Tuning a nanobody against a nucleoside triphosphate pyrophosphatase

The target was a nucleoside triphosphate pyrophosphatase from Planctomycetota.

Target sequence: MRTLWLASSSPRRRLLMENSGFQPRCVSSDLDDDLLRINDENVLATCAARAWFKAESVHDQLLSRADSDTGDDPGILVAADTLCELDGSPVGKPATKNDAEFMIRSMIARAHRTVTGVAILDRSSMERSIWCDVARVELGALSEDALHAYLESGEWRGKSGGYNLGDRINAGWPVSCHGDPATVMGLPMKRLAPALKLFMKEGASS

Starting nanobody, numbered sequentially along the chain: QVQLQESGGGLVQPGGSLRLSCAASGTTSKFFAMGWYRQAPGKERELVASIFAGIIINYAESVEGRFTISRDNVKNTLYLQMNSLKPEDTAMYYCRDLESGSWGQGTQVTVSS

Modelled complex:
Amino acid sequence: MRTLWLASSSPRRRLLMENSGFQPRCVSSDLDDDLLRINDENVLATCAARAWFKAESVHDQLLSRADSDTGDDPGILVAADTLCELDGSPVGKPATKNDAEFMIRSMIARAHRTVTGVAILDRSSMERSIWCDVARVELGALSEDALHAYLESGEWRGKSGGYNLGDRINAGWPVSCHGDPATVMGLPMKRLAPALKLFMKEGASS
Amino acid sequence: QVQLQESGGGLVQPGGSLRLSCAASGTTSKFFAMGWYRQAPGKERELVASIFAGIIINYAESVEGRFTISRDNVKNTLYLQMNSLKPEDTAMYYCRDLESGSWGQGTQVTVSS
């Protein structure tokens, strides 16, 4: 069984992999999240590139760590990056409660997208697979009471677009998702799981 | 730390049904990622079912079609409906908050005549 590395400190990404039958060893990337600015003309490519730089950074970390020795097979490494996009542009974080309200009400008016970039690296061959998955998300009507309670909770702070989609789905907000809901949660497991099974079986060739 | 308490276990005949409940106390569990596990005597603890945000659900092959995981968002309670119970389902059943890693104390399910 090849070792599977996950270049993420996200508990939700780890749990998504475990839920699909994988046993990842998690390593946080040392990269500054601001290393690559999002290109408004190519949000998908930027997201995929960020995922790759996280994979490359963790690969370099693992080369220097004594406790990462897995014998002759350094294993498979996965990294990811997730962005929320509205009208072709990445969605920023609100500075105030009024900003958060404006952002949320703007998303009620139209569909937006969750983009998750994925990088898979076979650390023995240095073969790589880099791609994005996109889920289209529609936020249905919220009662004024629900929106007000959310804004007063302060949970909008630090969140692109004023809310985390996974948290709001979990809280019963009227979110509909077209595509893989796991993409919204941080890893596009519908596409990633089959790809990982192939990488994990590499070296079992006759 | 999240405190979890299971209930609903007991003795039941083969083919019978039980409904397990798991309630949270403490300040932080949102039941975003929850699981039911079981441990039979002399065996390792195994995942039975998991649920993410109420919409991403997985089951162990041994229970698929017989068990149903669900949650009540209002009561903040996780359930496991167990139908068509078999003697091999006999185990201590635990709920787990997968984000915090917290475990409940367990509830015994015994399937025997």
């Amino acid at each position: 069984m090849r070792t599977l590395w996950l270049a993420s400190s996200s508990p939700r990404r780890r749990l998504l992999m475990e839920n699909s039958g994988f046993q990842p060893r998690c390593v946080s990337s040392d990269l500054d999240d601001d290393l690559l600015r999002i290109n408004d003309e190519n949000v998908l490519a930027t997201c995929a590139a960020r995922a790759w730089f996280k994979a490359e950074s963790v690969h370099d970390q693992l080369l220097s760590r004594a406790d990462s020795d897995t014998g002759d097979d350094p294993g498979i490494l996965v990294a990811a990056d997730t962005l929320c996009e509205l009208d072709g542009s990445p969605v920023g974080k609100p500075a105030t409660k009024n900003d958060a309200e404006f952002m949320i009400r703007s998303m009620i008016a139209r569909a937006h997208r969750t983009v998750t970039g994925v990088a898979i690296l076979d650390r023995s061959s240095m073969e790589r697979s880099i791609w994005c998955d996109v889920a289209r998300v529609e936020l249905g009507a919220l009662s004024e009471d629900a929106l007000h309670a959310y804004l007063e909770s302060g949970e909008w702070r630090g969140k692109s677009g004023g809310y985390n989609l996974g948290d709001r789905i979990n809280a019963g907000w009227p979110v509909s998702c077209h595509g893989d809901p796991a993409t919204v949660m941080g890893l596009p497991m519908k596409r990633l799981a089959p790809a990982l099974k192939l990488f994990m079986k590499e070296g079992a060739s006759s | 730390q999240v405190q979890l308490q299971e209930s609903g276990g007991g003795l039941v005949q083969p083919g019978g049904s039980l409904r397990l409940s798991c309630a949270a106390s403490g300040t932080t569990s949102k039941f975003f990622a929850m699981g039911w596990y079981r441990q039979a005597p002399g065996k390792e603890r195994e995942l039975v079912a998991s649920i993410f945000a109420g919409i991403i659900i997985n089951y162990a092959e041994s229970v698929e079609g017989r068990f149903t995981i669900s949650r009540d968002n209002v009561k903040n309670t996780l359930y496991l409906q167990m139908n068509s119970l078999k003697p091999e389902d006999t185990a201590m059943y635990y709920c787990r908050d997968l984000e915090s890693g917290s475990w409940g104390q367990g509830t015994q399910v015994t399937v025997s005549s």

All structures and outcomes here were computed predictions, untested by experiment.

The first mutant, S50N/I56Y, changed two residues in the binder's CDR2 loop. Ser50 had hydrogen-bonded to target Asn19, and Ile56 had rested against target Pro181, Ala182 and Met185. With this pair, the binder was predicted to bind far less avidly, and the starting design remained the running best. No reliable binding arrangement emerged. Both new side chains were larger, so crowding at either site was a plausible cause.

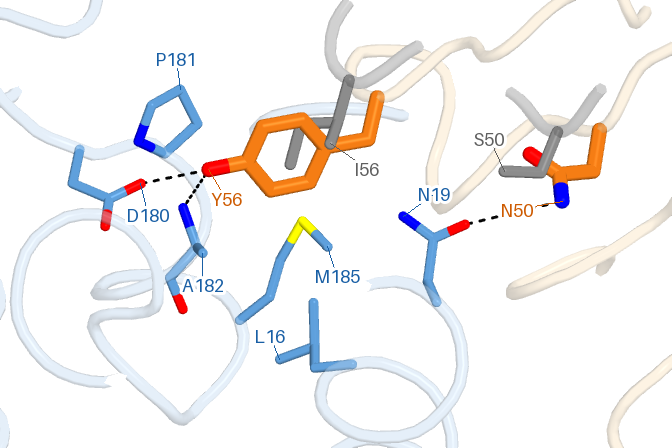
I56Y and S50N near target Asn19, Pro181 and Met185, with old side chains in gray, new ones in orange and target residues in blue. The close-ups each come from a single predicted structure, whose polar contacts are dashed; the text follows the consensus of the predictions, so the two can differ.

In F32L/F52L/N58I, the binder gave up Phe32, which had touched target Arg12, Gly166, Asn170 and Met185; Phe52, which had covered target Leu15, Leu16 and Asn19; and Asn58, also against Asn19. Relative to the running best, the modelled interaction was much weaker, and the mutant was dropped. Its position on the target was uncertain. Leucine may have been too small to span the site of Phe32, though no replacement was tested alone.

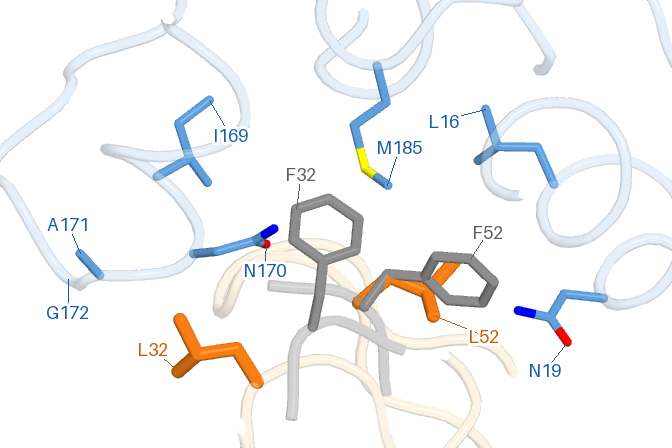
F32L and F52L near target Leu16, Asn19, Asn170 and Met185.

Next came A33G/G54S/L98P/E99A. Binder Ala33 and Gly54 had only grazed target Leu15 and Asn170, respectively, while in CDR3, Leu98 had leaned on Leu15 and Glu99 had formed a salt bridge with target Arg12. Given these replacements, binding was expected to be greatly diminished, and none was kept. The nanobody found no convincing placement, perhaps because proline distorted CDR3 while alanine removed a charge pair.

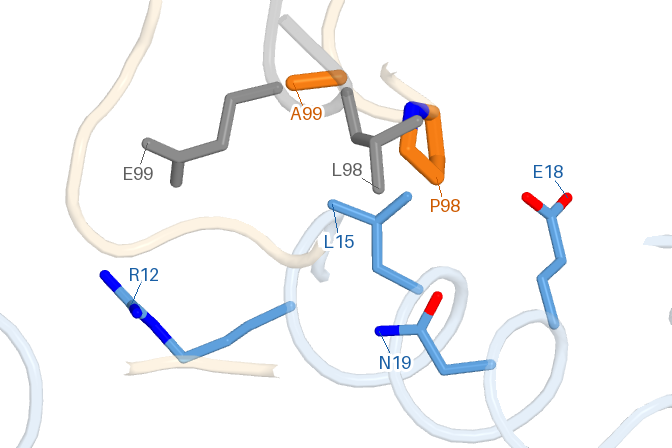
L98P and E99A near target Arg12, Leu15 and Glu18.

K30N/I55V replaced binder Lys30 in CDR1, which had a salt bridge to target Glu155 and a backbone hydrogen bond to target Asn170, and binder Ile55, which lay against target Ile169, Pro181 and Met185. The thing to know about this pair was that it strengthened the predicted interaction, making it the running best. Asn30 kept only the backbone bond, and Val55 only the contact with Ile169. These reduced contacts did not explain the gain, but the Glu155 salt bridge appeared dispensable.

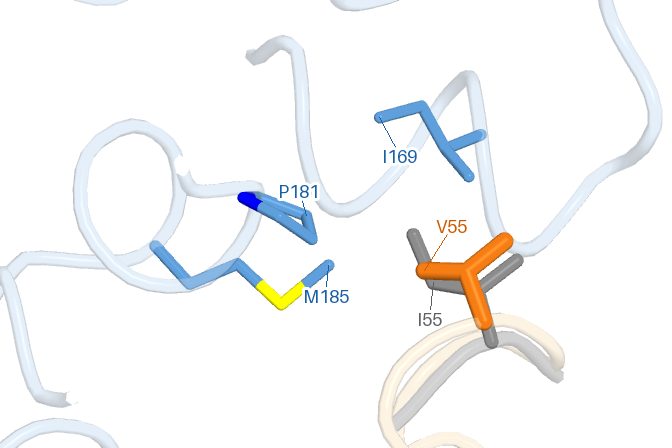
I55V near target Ile169, Pro181 and Met185.

V55A/L98A shortened binder Val55, which touched target Ile169, and binder Leu98, which touched target Leu15. Introduced into the binder, the two alanines gave a severely compromised predicted affinity and were discarded. No dependable complex formed. Trimming two hydrophobic side chains at once may have left too little nonpolar surface buried.

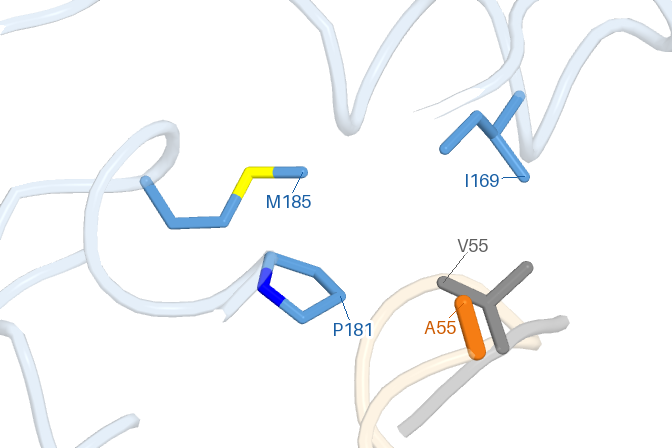
V55A beside target Ile169, Pro181 and Met185.

N30T/F32A/A53I altered three binder residues around target Asn170. Asn30 had bonded to it through the backbone, Phe32 and Ala53 had both touched it and target Met185, and Phe32 had also reached target Arg12 and Gly166. With the running best as the baseline, computed affinity fell sharply, so the baseline stayed. The binding geometry was unresolved. Losing the ring probably left a gap, and isoleucine may have fitted poorly nearby.

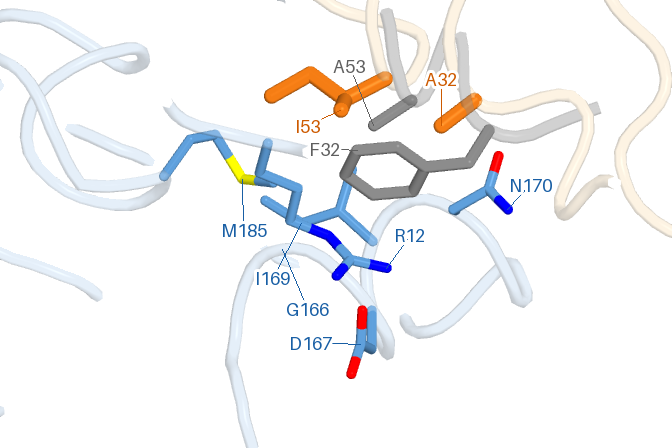
A53I and F32A near target Arg12, Gly166, Asn170 and Met185.

In T28N/F52I/L98N/G101E, binder Thr28 and Gly101 had no lasting partners, whereas Phe52 had covered target Leu15, Leu16 and Asn19, and Leu98 had shared Leu15. With these four replacements, the binder was expected to bind more avidly, and all were carried forward. Ile52 kept the ring's partners, Asn98 only brushed Leu15, Glu101 skimmed target Arg14, and Asn28 stayed free. Elsewhere, binder Ala33 settled onto Leu15 and binder Asn58 bonded to the backbone of Asn19, while Phe32 lost target Gly166 and Met185. The binder may have sat more snugly against the helix carrying Leu15, but no single replacement could take the credit.

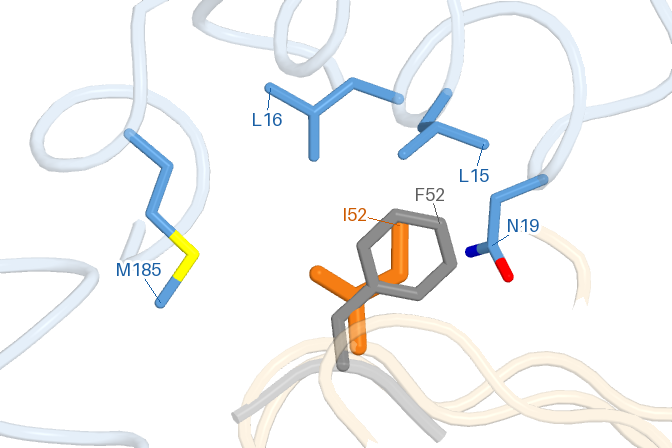
F52I near target Leu15, Leu16 and Asn19.

F32W/I57P changed binder Phe32, by then touching target Arg12 and Asn170, and binder Ile57, which had no persistent contact. Relative to the running best, the pair made the modelled interaction stronger and was adopted. Trp32 held both partners and recovered target Gly166 and Met185, while Pro57 grazed target Asn19. The backbone of binder Ile56 gained a hydrogen bond to Asn19, and framework Asn73 bonded to the backbone of target Ile169 and touched Asn170. The larger ring may have filled its site better, proline may have steadied CDR2, or both.

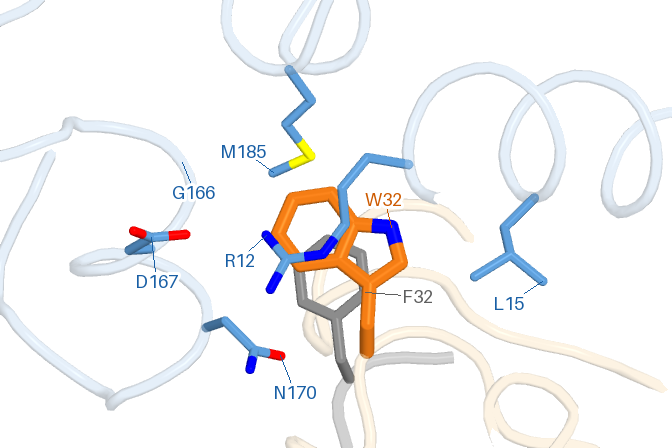
F32W near target Arg12, Gly166, Asn170 and Met185.

W32Q/I52L exchanged that tryptophan, spread over target Arg12, Gly166, Asn170 and Met185, along with binder Ile52, on target Leu15, Leu16 and Asn19. Given this pair, expected binding was much diminished, and the running best stood. The nanobody could not be placed with any certainty. A flexible, polar glutamine was probably a poor substitute for a broad, flat ring.

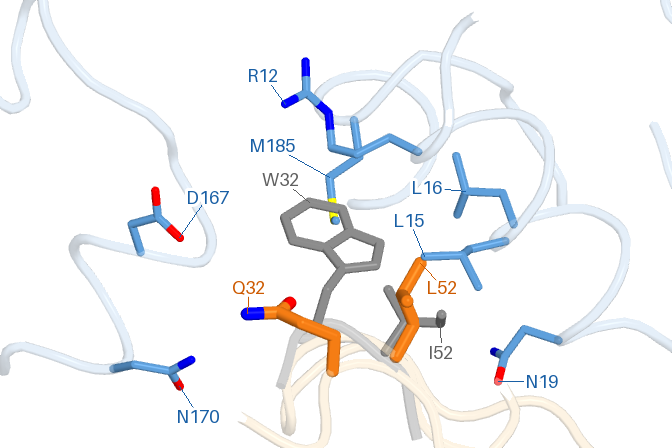
W32Q and I52L near target Arg12, Leu15, Asn19 and Asn170.

A33V/I56P involved binder Ala33, against target Leu15, and binder Ile56, which touched target Pro181 and Ala182 and bonded through its backbone to target Asn19. Once introduced, these replacements left predicted affinity badly compromised and were set aside. There was no trustworthy structure to inspect. Proline lacks a backbone NH and restricts the chain, so it may have disrupted the bond to Asn19; valine could also have crowded Leu15.

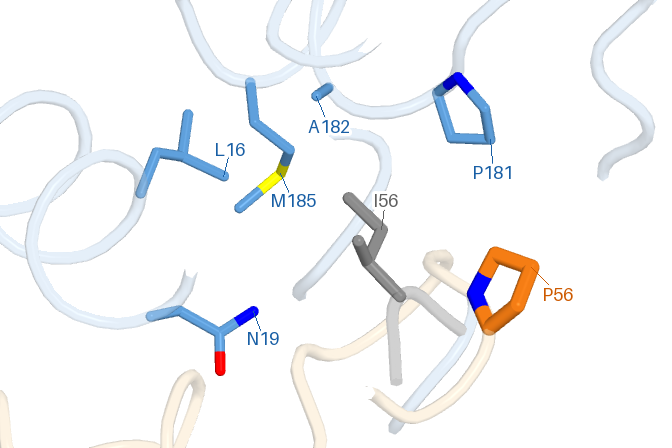
I56P near target Asn19, Pro181 and Ala182.

Before N30Y/A33Y/I51S/E99W, binder Asn30 had its backbone bond to target Asn170, Ala33 touched target Leu15, Ile51 brushed target Asn19, and Glu99 no longer had a steady partner. Against the running best, this mutant lowered computed affinity steeply and was not kept. No clear binding mode appeared. Three new aromatic side chains may have been more bulk than the interface could accept.

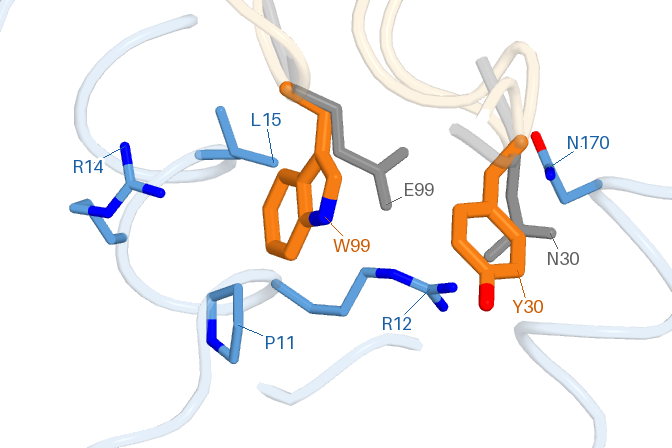
E99W and N30Y, laid onto the earlier design's pose, near target Arg12, Leu15 and Asn170.

N30D/W32F/S50T/I52L made four swaps. In the binder, Asn30 had bonded to target Asn170 and Ser50 to target Asn19; Trp32 had covered target Arg12, Gly166, Asn170 and Met185, and Ile52 target Leu15, Leu16 and Asn19. With these swaps, the binder was predicted to bind about as before, so the running best was unchanged. Both hydrogen bonds survived, and Asp30 added a salt bridge to Arg12. Phe32 traded Gly166 for Leu15, which Leu52 released. Gains and losses may have cancelled. Since Leu52 was tolerated here, the earlier setbacks involving it more likely came from the accompanying replacements.

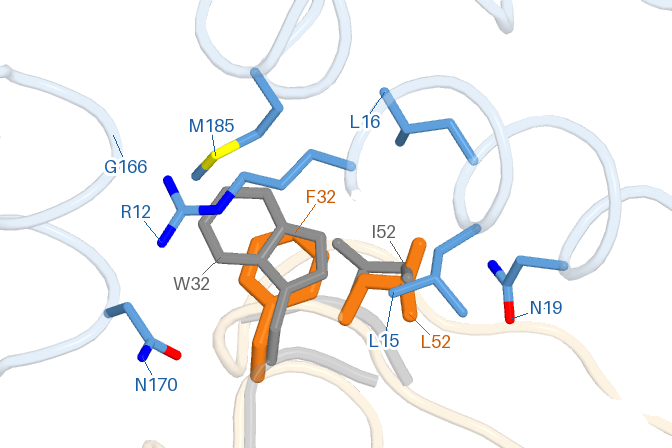
W32F and I52L near target Arg12, Leu15, Leu16 and Met185.

I52N/I56Y replaced two binder isoleucines: Ile52, on target Leu15, Leu16 and Asn19, and Ile56, on target Pro181 and Ala182 with a backbone bond to Asn19. Compared with the running best, the predicted interaction became far weaker, and the mutant was dropped. Its contacts could not be established. Polar asparagine probably suited the target's leucines poorly, and tyrosine at 56 had now featured in two large losses.

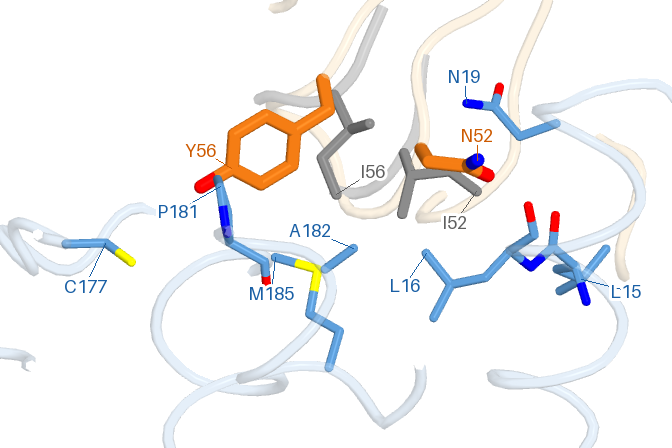
I56Y and I52N, laid onto the earlier design's pose, near target Leu15, Leu16 and Pro181.

S50T/A53H/P57R stayed within CDR2, where Ser50 bonded to target Asn19, Pro57 lightly touched it, and Ala53 nestled against target Asn170 and Met185. Given this trio, binding was expected to be heavily diminished, and it went no further. The complex was poorly defined. Because Thr50 had been tolerated, the likelier causes were histidine crowding the alanine's site or arginine loosening the loop.

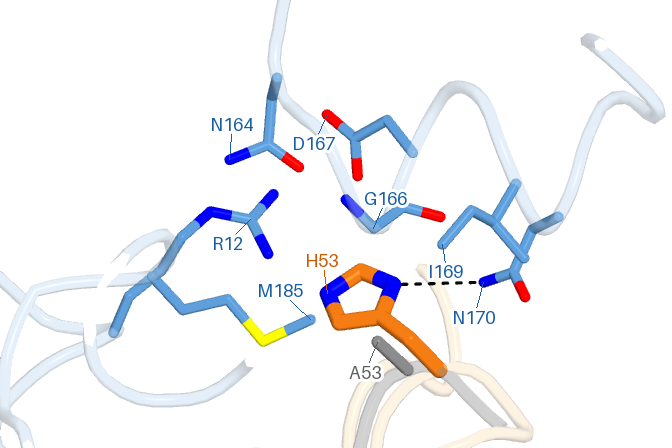
A53H near target Gly166, Ile169, Asn170 and Met185.

N30A/W32E/I52N/V55L changed binder Asn30, backbone-bonded to target Asn170; Trp32, over target Arg12, Gly166, Asn170 and Met185; Ile52, on target Leu15, Leu16 and Asn19; and Val55, on target Ile169. The upshot was a greatly weakened predicted interaction, and the running best held. No credible placement was found. Charged glutamate and polar asparagine were probably costly to bury where hydrophobic side chains had been.

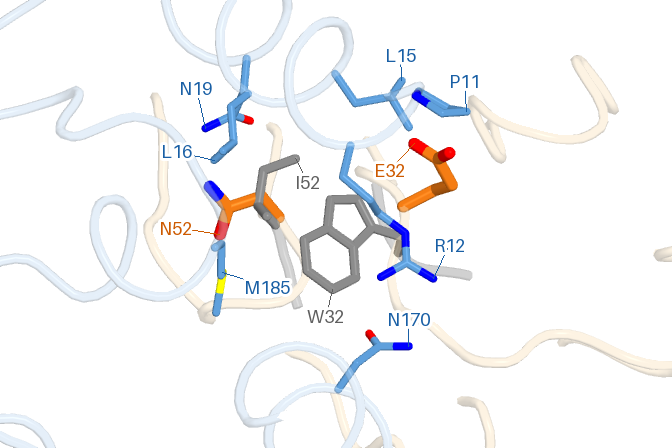
W32E and I52N, laid onto the earlier design's pose, near target Arg12, Leu15, Leu16 and Met185.

I51V/A53V/N58G lay in CDR2. Ile51 had grazed target Asn19, Ala53 had touched target Asn170 and Met185, and Asn58 had rested on Asn19 and bonded to its backbone. Introduced into the binder, the trio improved modelled affinity and became the running best. The binder shifted: Val53 met target Gly166, Ile169 and Asn170, Gly58 bonded to Asn19 through its own backbone, and Val51 had no regular partner. Binder Asn30 gained packing and hydrogen bonds with target Asp167, while Ala33, Val55 and Ile56 let go of target Leu15, Ile169 and Pro181, respectively. A little more bulk at 53 and less at 51 and 58 may together have allowed a better seating.

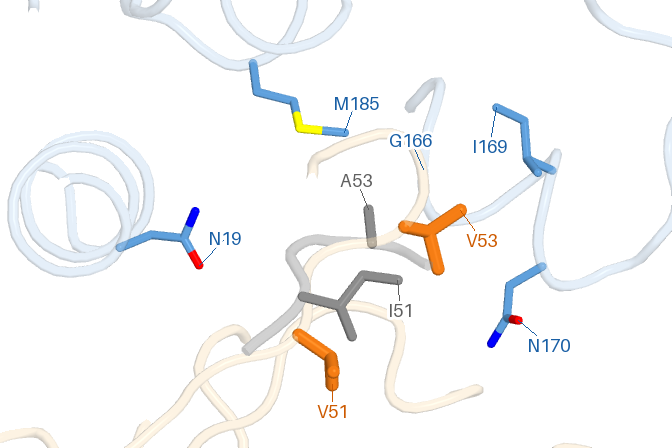
A53V and I51V near target Asn19, Gly166, Ile169 and Asn170.

Before W32S/S50N/I52H/E99S, binder Trp32 had added target Asn164 and Asp167 to its partners, Ile52 had added target Met185, Ser50 still bonded to target Asn19, and Glu99 again paired with target Arg12. With the running best as the baseline, this mutant lowered computed affinity drastically and was discarded. Its orientation remained unclear. Losing the ring, hydrophobic packing and a salt bridge together probably removed too much of the interface.

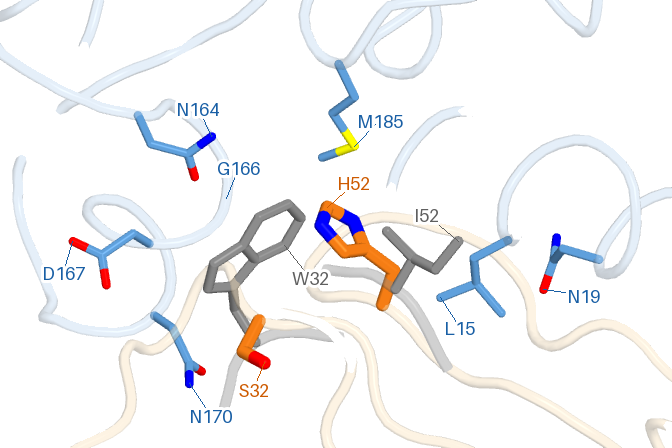
W32S and I52H, laid onto the earlier design's pose, near target Leu15, Asn19, Asn170 and Met185.

N28T/W32Y/N98L/E101G restored three starting residues and exchanged the broadly packed Trp32 for tyrosine. Binder Asn28 had skimmed target Glu155, Asn98 had touched target Pro11 and Leu15 and bonded to the backbone of Pro11, and Glu101 had leaned on Pro11. With these replacements, the binder was predicted to bind much less avidly, and none was kept. No firm complex emerged. Tyrosine's hydroxyl may have fitted poorly, or the shifted binder may have come to depend on its CDR3 contacts with Pro11.

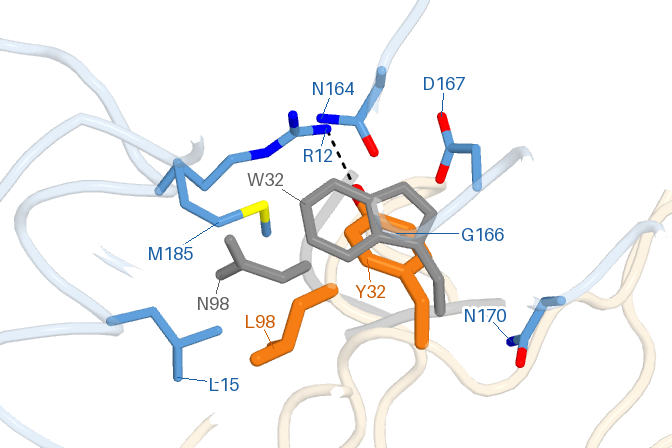
W32Y and N98L near target Arg12, Leu15, Asp167 and Asn170.

The overall best was the design reached with I51V/A53V/N58G, predicted to bind far better than the start. In all, it carried T28N/K30N/F32W/I51V/F52I/A53V/I55V/I57P/N58G/L98N/G101E.

Final sequence: QVQLQESGGGLVQPGGSLRLSCAASGTNSNFWAMGWYRQAPGKERELVASVIVGVIPGYAESVEGRFTISRDNVKNTLYLQMNSLKPEDTAMYYCRDNESESWGQGTQVTVSS

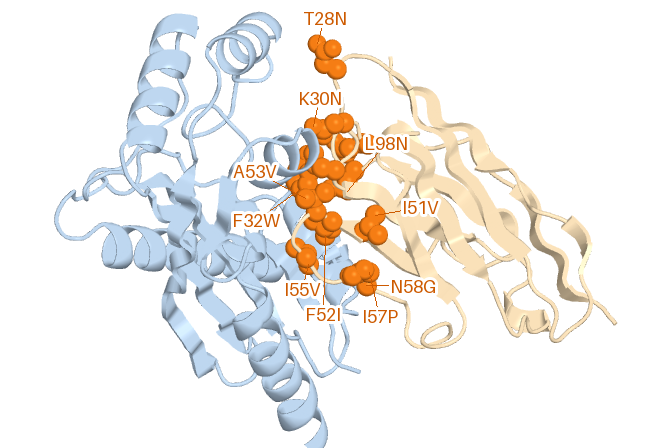
The whole final complex, with the target in pale blue, the binder in pale orange and side chains that differ from the start as orange spheres.

Replacements always came in groups, so preferences at single positions remained inferences. The predictions favored a large hydrophobic ring at binder position 32, tryptophan or perhaps phenylalanine, between target Arg12, Asn170 and Met185. They favored a hydrophobic side chain such as isoleucine at 52, against target Leu15 and Leu16, and compact valines at 53 and 55, by target Ile169 and Met185. Around this core, target Asn19 took hydrogen bonds from a small hydroxyl side chain at 50 and the backbones of 56 and 58, while binder Asn30 bonded to target Asp167, Asn98 to target Pro11, and Glu99 paired with target Arg12. The predictions disfavored mutants with small, aliphatic or polar residues at 32, polar ones at 52, anything larger than valine at 53, added bulk at 33, or tyrosine or proline at 56.